User: Which surface of the target, a 3-alpha-hydroxysteroid dehydrogenase/carbonyl reductase from Mycobacteriales, does this 81-residue minibinder cover?

Target: MIYGAAKTAVSLWVRQNAVRADWAGAGIRLNAIAPGAIRTPMLEDLMTTEAERKRIEAVPAPIGGLGDASQIGDWVVFMLSDAADYLVGTTVFVDGGSDAYFRPTAWPKAVPMWDLVGYFRRLRAFGNDR

Starting binder: MIELFVIDKDGNEKIAKLSNGDEDIKKIVDEYLEKGDTVMLIIEPDDDVDVEKILEELKDFNAVILLLEDDSHVFIIKKKR

Computed backbone of the complex, before any changes:
């Protein structure tokens, strides 16, 4: 099972496409949100016993508990607002820390020395497309 | 299958249409965006929908993609300003 593989693929797609000249270059901002476990009426029904409550609360969200749909909504409103004009091509995990707990090494890396050609090719291409 | 929801400027929700991703979806999305509404497209994992094509025909918009655990994607689109 490749848990989280779909989220990784879409977040990569967002990174690769949002920066295109015909999108970001035209003022179009594309971003993503990856929510964690969100409180729903169905999940509330499952929390009717102490044992079930403890099992659900043991789901690894380092901050503890479940998220609210309104918290995700607030993030959507912000990301679509003018306050987010410089935010392009990113995925925000709003999940109580769950993704960071399971994927602690998924962080940006410095450009390796042996890939400097790729770096300069991308820099030149950016100038030609704009 | 694509479910389309519209959220107007006052925050009221409406279910606008179900479609198989044809040309009419693009026209409907653009119509609501021009009114200043927010449009939500709910795309199921087994759909063969070319979201890139839909987005390429829209102008002056911003979008957020919600990445759901069942591999559904929700595109939330709003016209700039």
């Amino acid at each position: 099972m490749i848990y989280g593989a779909a989220k990784t693929a879409v977040s990569l797609w967002v990174r690769q496409n949002a920066v295109r000249a015909d999108w970001a270059g035209a003022g179009i901002r594309l971003n993503a949100i990856a929510p964690g476990a969100i409180r729903t009426p169905m999940l509330e029904d499952l929390m009717t016993t102490e044992a079930e409550r403890k099992r659900i609360e043991a789901v690894p969200a380092p901050i503890g508990g479940l998220g609210d749909a309104s918290q995700i909504g607030d993030w959507v409103v912000f990301m679509l607002s003018d306050a987010a004009d410089y935010l392009v091509g990113t995925t925000v995990f709003v999940d109580g820390g769950s993704d960071a707990y399971f994927r602690p090494t998924a962080w940006p890396k410095a450009v390796p020395m042996w890939d400097l050609v790729g770096y300069f090719r991308r820099l030149r291409a950016f100038g030609n497309d704009r | 299958m694509i479910e389309l929801f519209v959220i107007d400027k006052d925050g009221n929700e409406k279910i606008a249409k179900l479609s198989n991703g044809d040309e009419d979806i693009k026209k409907i999305v653009d119509e609501y965006l021009e009114k200043g509404d927010t449009v939500m497209l709910i795309i199921e994992p087994d759909d063969d929908v070319d979201v890139e094509k839909i987005l390429e025909e829209l102008k002056d918009f911003n979008a957020v993609i919600l990445l759901l655990e069942d591999d559904s994607h929700v595109f939330i689109i709003k016209k700039k300003r």

Expert: It covers an exposed strand edge, around target Leu30 to Ala34, and the helices on either side. The binder's fourth strand pairs with that edge through backbone hydrogen bonds. Target Val10 and Trp23 lie on one flank, and Val76, Met79 and Leu80 on the other. Every structure and outcome here is computed, not measured. Each round edits the template, meaning the best binder so far.

User: Say whether p.Asn62Val + p.His73Trp + p.Lys80Thr raises binding. Binder Asn62 hydrogen-bonds to the backbone of target Arg29, His73 has no stable contact, and Lys80 grazes target Gly27.

Expert: It doesn't; predicted binding drops sharply, and no reliable complex emerges. Valine cannot make asparagine's side-chain hydrogen bond, but any of these edits could be responsible.

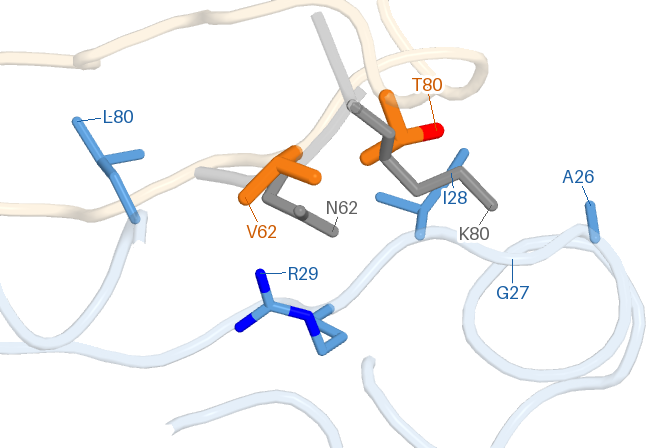
Edits p.Asn62Val + p.Lys80Thr near target Gly27 and Arg29, with old side chains gray, new ones orange and target residues blue. In every panel, a dashed line is a polar contact in that particular model; the text follows the consensus of the predictions, so the two can differ.

User: Is p.Asp60Gly + p.Ala63Ile + p.Ile65Val better, worse or the same as the template? Binder Asp60 has no lasting contact. Ala63 and Ile65 pair with the target strand, and Ile65 also rests on target Leu30 and Ala32.

Expert: Better, by prediction, so this becomes the template. Ile63 reaches target Trp23 and Leu30, Val65 keeps Ala32, and Gly60 brushes target Ile28. The backbone pairing survives. Both new strand residues are beta-branched, which suits a sheet, and shifting bulk toward position 63 may fit this hydrophobic flank better, though no edit is tested alone.

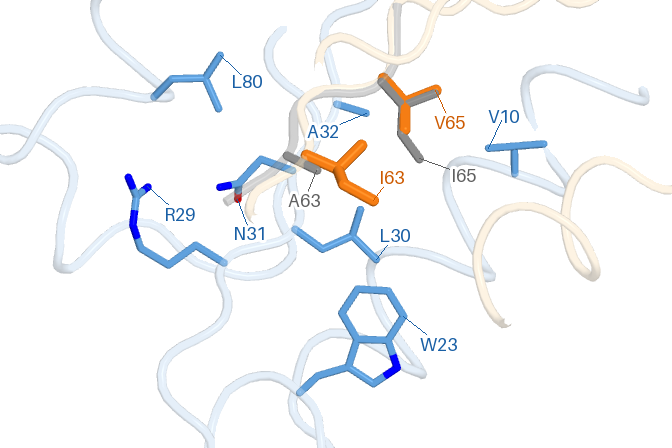
Edits p.Ala63Ile + p.Ile65Val beside target Trp23, Leu30 and Ala32.

User: Would p.Glu52Arg + p.Val64Phe + p.Leu67Phe be worth keeping? Binder Glu52 lies against target Trp13, and Val64 against Ile33, Met79 and Leu80. Leu67 touches target Lys7, Val10, Ser11, Ala32 and Ala34.

Expert: No, computed binding declines steeply, leaving no dependable pose. Aromatic rings may be too large for these well-surrounded strand positions, although the charge reversal could also matter.

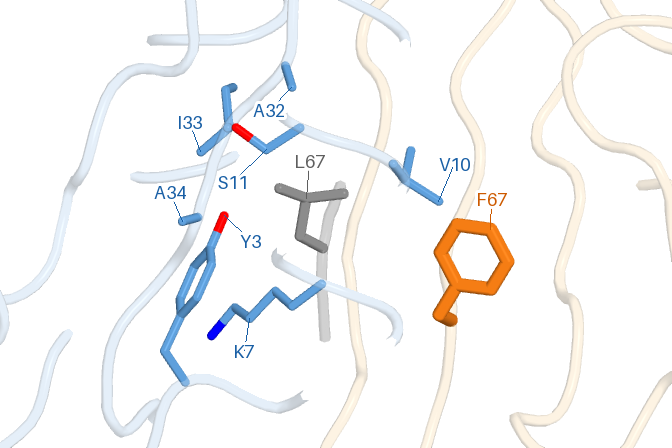
Edit p.Leu67Phe, laid onto the template's pose, near target Lys7, Val10 and Ala34.

User: Following p.Asn62Leu + p.Ile63Val, how does the binder compare? Its Asn62 bonds to the backbone of target Arg29, and its Ile63 touches target Trp23 and Leu30.

Expert: It is predicted to bind worse than the template. Val63 keeps the same partners, while Leu62 lies against target Ile28 and Arg29 without the hydrogen bond. Binder Lys80 also loses its bond to target Ala26. Extra nonpolar contact may be poor compensation for those bonds.

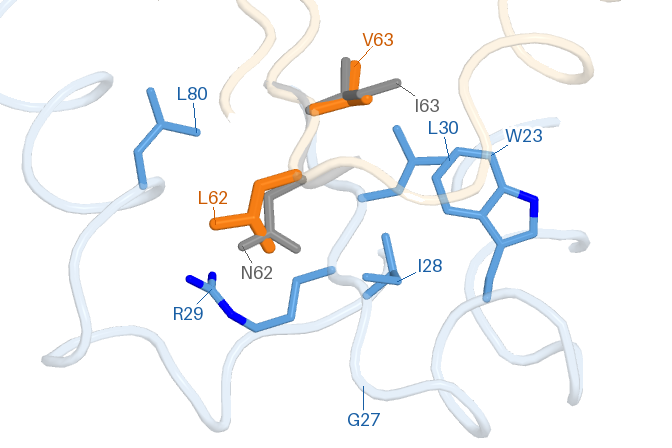
Edits p.Asn62Leu + p.Ile63Val near target Trp23, Ile28, Arg29 and Leu30.

User: Is p.Phe61Met + p.Leu67Met + p.Glu69Arg likely to be harmful? Binder Phe61 skims target Trp23, Ile28 and Arg29, Leu67 sits between target Val10 and Ala34, and Glu69 forms a salt bridge with target Lys7.

Expert: Yes, likely very harmful, and the modelled pose changes. Met67 only grazes target Val10, while Met61 and Arg69 find no stable partner. Losing leucine's fit and putting a positive charge near target Lys7 are both plausible causes.

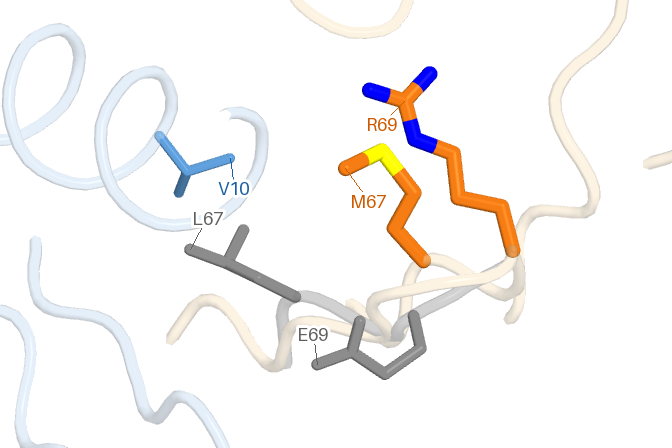
Edits p.Leu67Met + p.Glu69Arg with target Val10, the old binder laid onto the new pose.

User: Say whether p.Glu52Tyr + p.Phe61Ile raises binding. Binder Glu52 rests on target Trp13, and Phe61 lightly touches the area around target Ile28.

Expert: It doesn't; it greatly lowers predicted binding. Tyr52 touches target Val10 and Trp13 and hydrogen-bonds to the backbone of Ala9 and Val10, while Ile61 stays peripheral. Binder Lys78 and Lys80 lose target Leu80 and Ala26, respectively, but the contacts don't readily explain so large a drop.

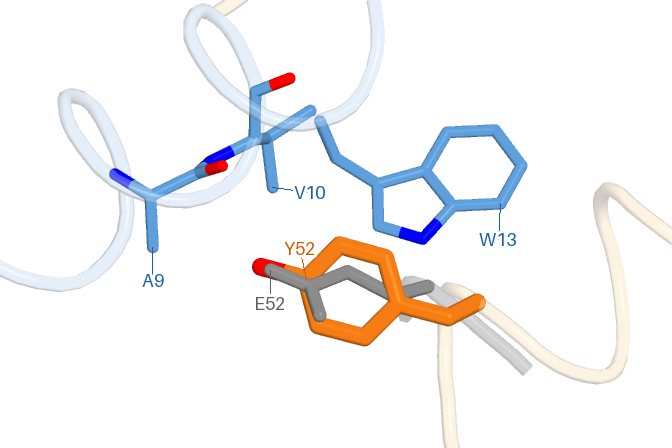
Edit p.Glu52Tyr beside target Ala9, Val10 and Trp13.

User: Is p.Lys59Arg + p.Arg81Glu better, worse or the same? Binder Lys59 forms a salt bridge with target Asp22 and touches Trp23, close to Arg20. Binder Arg81 pairs with target Asp82.

Expert: About the same in the prediction, so the template stays. Arg59 reproduces lysine's contacts. Glu81 replaces a salt bridge with neighbouring like charges, suggesting that this terminal pairing contributes little.

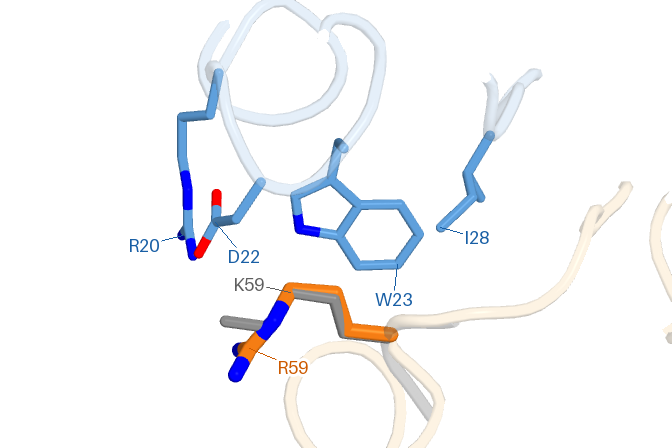
Edit p.Lys59Arg near target Arg20, Asp22 and Trp23.

User: Would p.Thr38Ser + p.Leu68Pro + p.His73Pro be worth adopting? Binder Thr38 has no stable target contact, Leu68 grazes target Lys7 and Pro35, and His73 rests on target Val10.

Expert: No, modelled binding falls a long way. Ser38 and Pro68 touch much what their predecessors did, but Pro73 loses target Val10. Proline lacks a backbone amide hydrogen, so placing it in neighbouring strands may distort the binder's sheet.

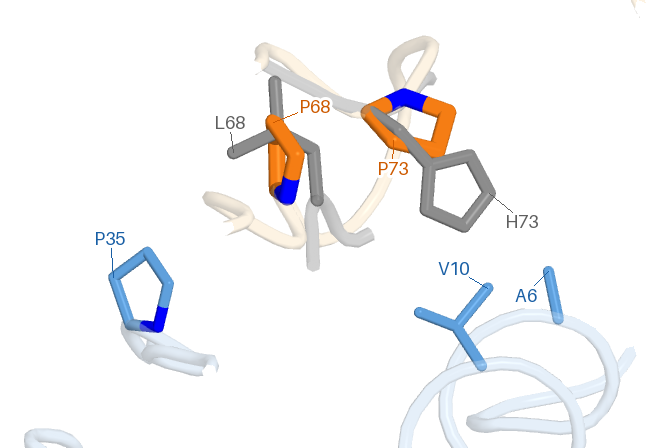
Edits p.Leu68Pro + p.His73Pro near target Ala6, Val10 and Pro35.

User: How does the binder compare following p.Glu52Gly + p.Leu55Glu? Both original residues sit in its second helix, against target Trp13.

Expert: It is expected to bind far worse. Gly52 loses its contact, Glu55 lies against target Trp13 and Trp23, and binder Glu56 loses its salt bridge with target Arg20. Glycine may loosen the helix, and a carboxylate is probably a poor substitute for leucine between aromatic rings.

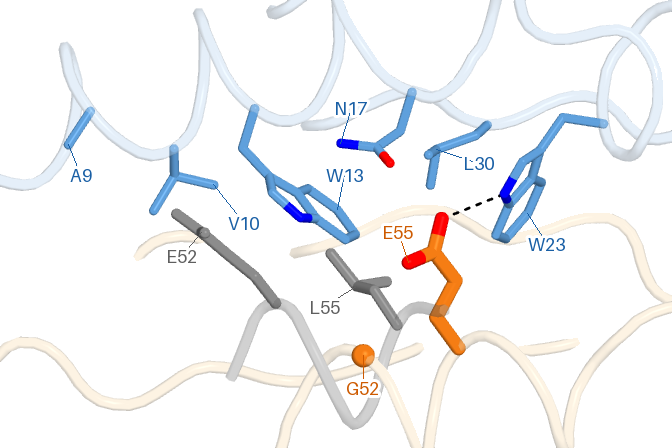
Edits p.Glu52Gly + p.Leu55Glu near target Trp13 and Trp23.

User: Is p.Leu66Gln + p.Ile76His likely to be harmful? Binder Leu66 touches target Ile33 and Ile72, and binder Ile76 touches target Val76 and Leu80.

Expert: No, it is predicted to be beneficial, and it becomes the template. Gln66 lies against target Ile33 and Pro35, and His76 keeps target Val76. Binder Asn62 regains packing on target Arg29, while Ile63 loses target Trp23. These positions may be exposed enough to suit polar groups, but the contacts don't clearly explain the gain or say which edit supplies it.

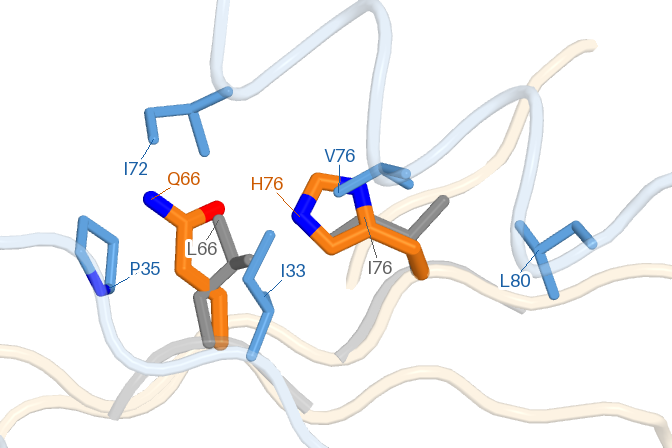
Edits p.Leu66Gln + p.Ile76His near target Ile33, Pro35 and Val76.

User: Say whether p.Glu69Met + p.Lys78Gln raises binding. Binder Glu69 now just brushes target Tyr3 and Gly36, and Lys78 rests on target Leu80.

Expert: It doesn't; predicted binding is essentially flat, and the template stays. Met69 settles against target Gly36 and Ala37, apparently to little effect. Gln78 keeps target Leu80, so that contact probably needs no positive charge.

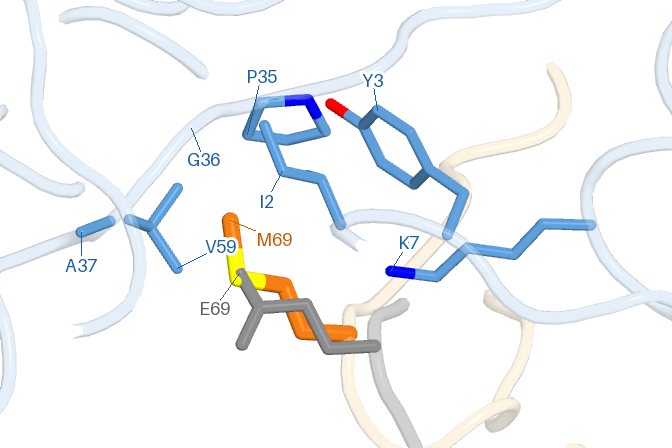
Edit p.Glu69Met near target Tyr3, Gly36 and Ala37.

User: Is p.Glu52Met + p.Glu69Met better, worse or the same? Binder Glu52 touches target Trp13, and Glu69 skims target Tyr3 and Gly36.

Expert: Computed binding is about the same, so neither edit is kept. Met52 touches target Val10 as well as Trp13, and Met69 again reaches target Gly36 and Ala37. Neither glutamate's charge appears essential in this template.

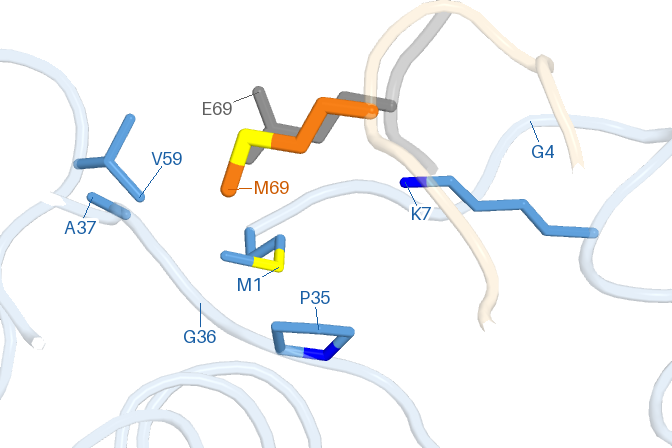
Edit p.Glu69Met near target Pro35, Gly36 and Ala37.

User: Would p.Leu68Asn + p.Glu69Met be worth keeping? Binder Leu68 only grazes target Lys7, and Glu69 has its light contacts with target Tyr3 and Gly36.

Expert: No, predicted binding declines heavily and the pose shifts. Asn68 has no stable partner, Met69 merely brushes target Ala6, and binder Val65 loses its packing on target Ala32. Since Met69 is tolerated in other pairings, suspicion falls on Asn68. Leucine may help shape the end of the strand despite touching so little of the target.

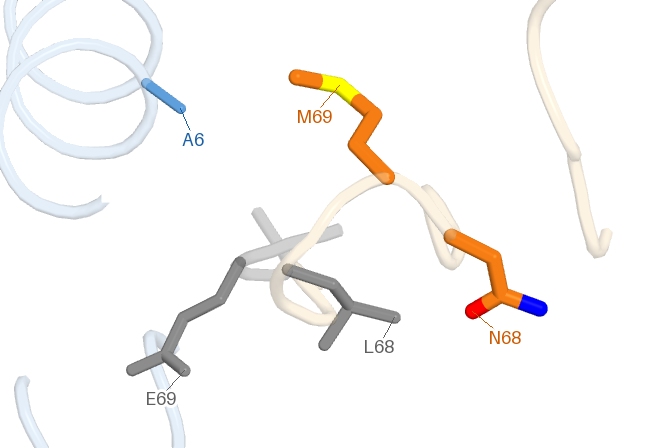
Edits p.Leu68Asn + p.Glu69Met with target Ala6, the old binder laid onto the new pose.

User: Following p.Val65Tyr + p.Lys78Ile, how does the binder compare? Its Val65 pairs with target Asn31 and Ile33 and touches Ala32, and its Lys78 rests on target Leu80.

Expert: It binds far worse in the prediction. Ile78 keeps its partner, and Tyr65 adds target Val10. However, binder Leu67 loses target Ala32, Ala34 and its backbone bond to Ile33. The large ring probably pries that end of the strand away.

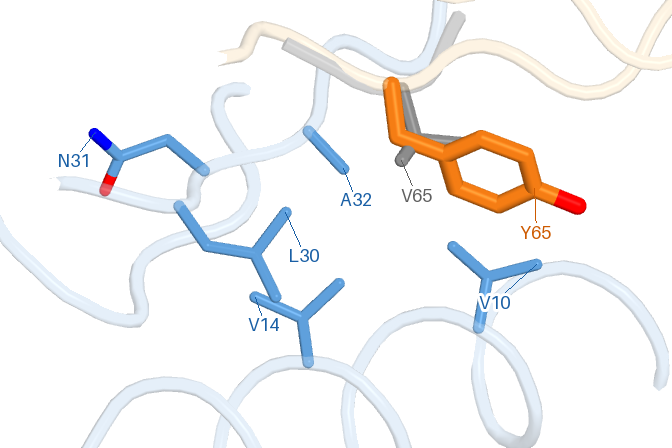
Edit p.Val65Tyr near target Val10, Val14 and Ala32.

User: Is p.Val51Ala + p.Leu55Gln + p.Phe61Val likely to be harmful? Binder Val51 touches target Val10, Leu55 touches target Trp13, and Phe61 skims the area around target Ile28.

Expert: Yes, likely very harmful, with a shifted pose in the model. Ala51 moves to target Trp13, and Gln55 to target Asp22, Trp23 and Ile28. Val61 gains backbone bonds to target Gly27 and Arg29, but binder Glu56 loses its salt bridge with target Arg20. A less hydrophobic helix face may let the binder slide.

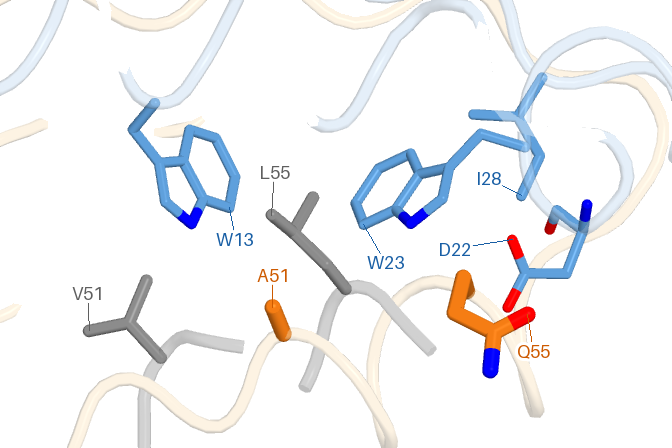
Edits p.Val51Ala + p.Leu55Gln near target Trp13, Asp22 and Trp23, the old binder laid onto the new pose.

User: Say whether p.Val65Ser + p.Gln66Leu raises binding. Binder Val65 sits on target Ala32, and Gln66 on target Ile33 and Pro35.

Expert: It doesn't; it lowers predicted binding substantially. Both positions keep their partners, though binder His73 loses target Val10, so the contacts explain little. Serine favors strands less than valine and buries less nonpolar surface, while Leu66 undoes part of an earlier gainful pair of edits. Either could contribute.

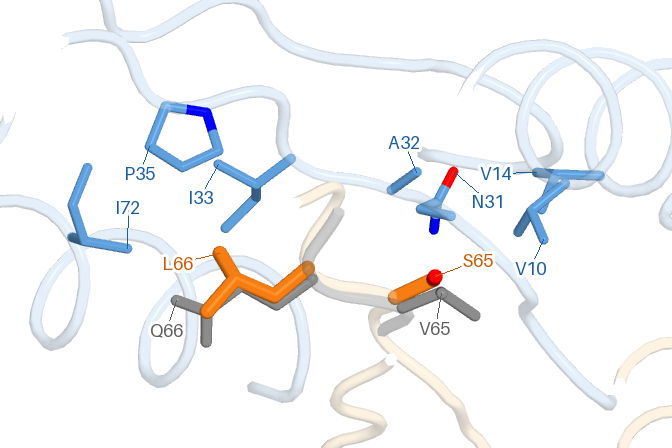
Edits p.Val65Ser + p.Gln66Leu near target Ala32, Ile33 and Pro35.

User: Is p.Phe61Tyr + p.Asn62Val better, worse or the same? Binder Phe61 brushes target Trp23, Ile28 and Arg29, and Asn62 both touches Arg29 and bonds to its backbone.

Expert: Worse, as computed. Tyr61 keeps the same light contacts, while Val62 lies against target Arg29 and Leu80 without the hydrogen bond. Every variant lacking Asn62 fares worse, which suggests the bond matters, though other edits always accompany its loss.

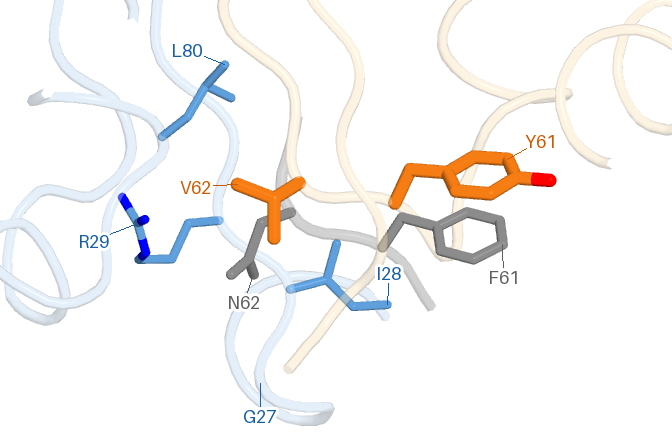
Edits p.Phe61Tyr + p.Asn62Val near target Ile28, Arg29 and Leu80.

User: Would p.Lys59Phe + p.Val64Asp + p.Val65Ile be worth adopting? Binder Lys59 pairs with target Asp22, Val64 nestles against target Ile33, Met79 and Leu80, and Val65 touches target Ala32.

Expert: No, predicted binding declines severely, with no trustworthy pose. Asp64 would bury a charge in a hydrophobic patch, and Phe59 cannot form the salt bridge. Ile65 seems the least likely cause, since the starting binder has it.

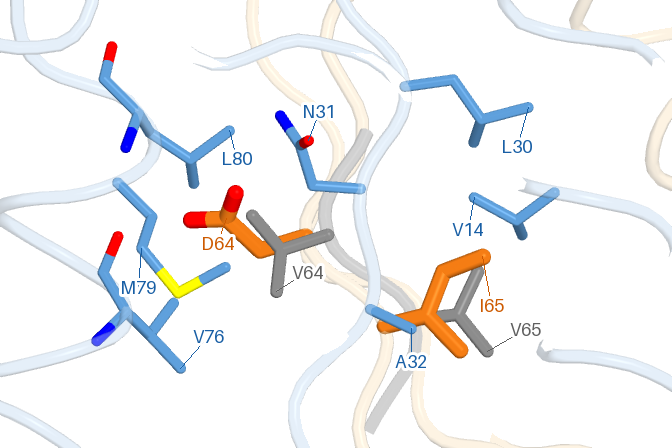
Edits p.Val64Asp + p.Val65Ile, laid onto the template's pose, near target Ala32, Met79 and Leu80.

User: How does the binder compare following p.Val51Ile + p.Val65Leu + p.Leu67Asn? Its Val51 touches target Val10, and Val65 touches target Ala32. Its Leu67 contacts target Val10, Ala32 and Ala34 and bonds to the backbone of Ile33.

Expert: It is modelled to bind far worse. Leu65 adds target Val10 and Leu30, but Ile51 loses its contact, and Asn67 only grazes target Ala6 and Val10, without the backbone bond. A polar side chain probably cannot replace leucine in this nonpolar hollow.

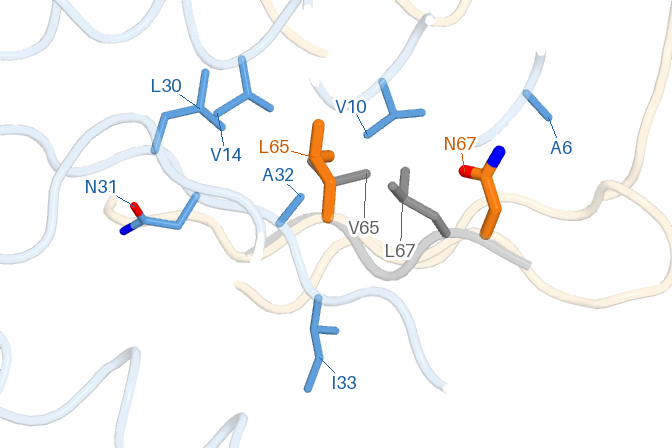
Edits p.Val65Leu + p.Leu67Asn near target Val10, Leu30 and Ala32.

User: Which design comes out best, and what does this target want from a binder?

Expert: The best carries p.Asp60Gly + p.Ala63Ile + p.Ile65Val + p.Leu66Gln + p.Ile76His. It has a confidently modelled interface and is predicted to bind far better than the start.

Final binder: MIELFVIDKDGNEKIAKLSNGDEDIKKIVDEYLEKGDTVMLIIEPDDDVDVEKILEELKGFNIVVQLLEDDSHVFHIKKKR

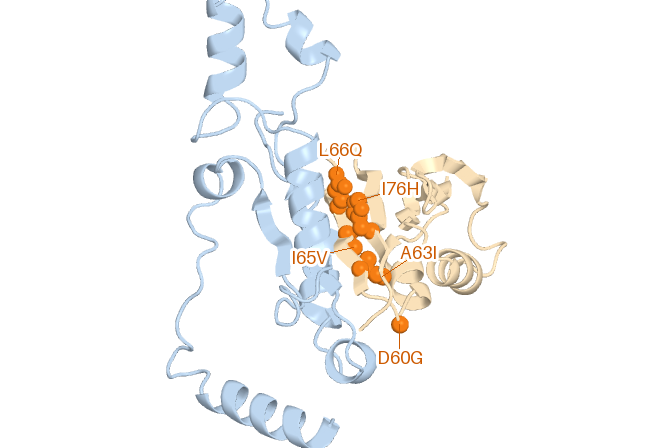
The whole final complex, with the target pale blue, the binder pale orange and side chains that differ from the start as orange spheres.

Because edits come in groups, preferences at single positions are inferences. The predictions favor an unbroken binder strand whose positions 63, 65 and 67 hydrogen-bond to the backbone of target Arg29, Asn31 and Ile33. Along it, they favor aliphatic side chains of the right size: Ile63 on target Leu30, Val64 against Ile33, Met79 and Leu80, Val65 on Ala32, and Leu67 between Val10 and Ala34. Binder Asn62 adds a side-chain hydrogen bond to target Arg29, and polar Gln66 and His76 suit the flank as a pair.

Around the strand, they favor hydrophobic binder Val51 and Leu55 against target Val10 and Trp13, an acidic position 56 for target Arg20, and a basic position 59 for target Asp22. Binder Phe61 and Leu68 seem worth keeping despite their slight contacts, while positions 69, 78 and 81 allow some freedom.

They disfavor aromatic rings at binder positions 64, 65 and 67, charged or polar groups at those same sites, proline in the sheet, and glycine in the contacting helix. Added contacts bring no predicted gain when the strand pairing or the seating of the helix suffers.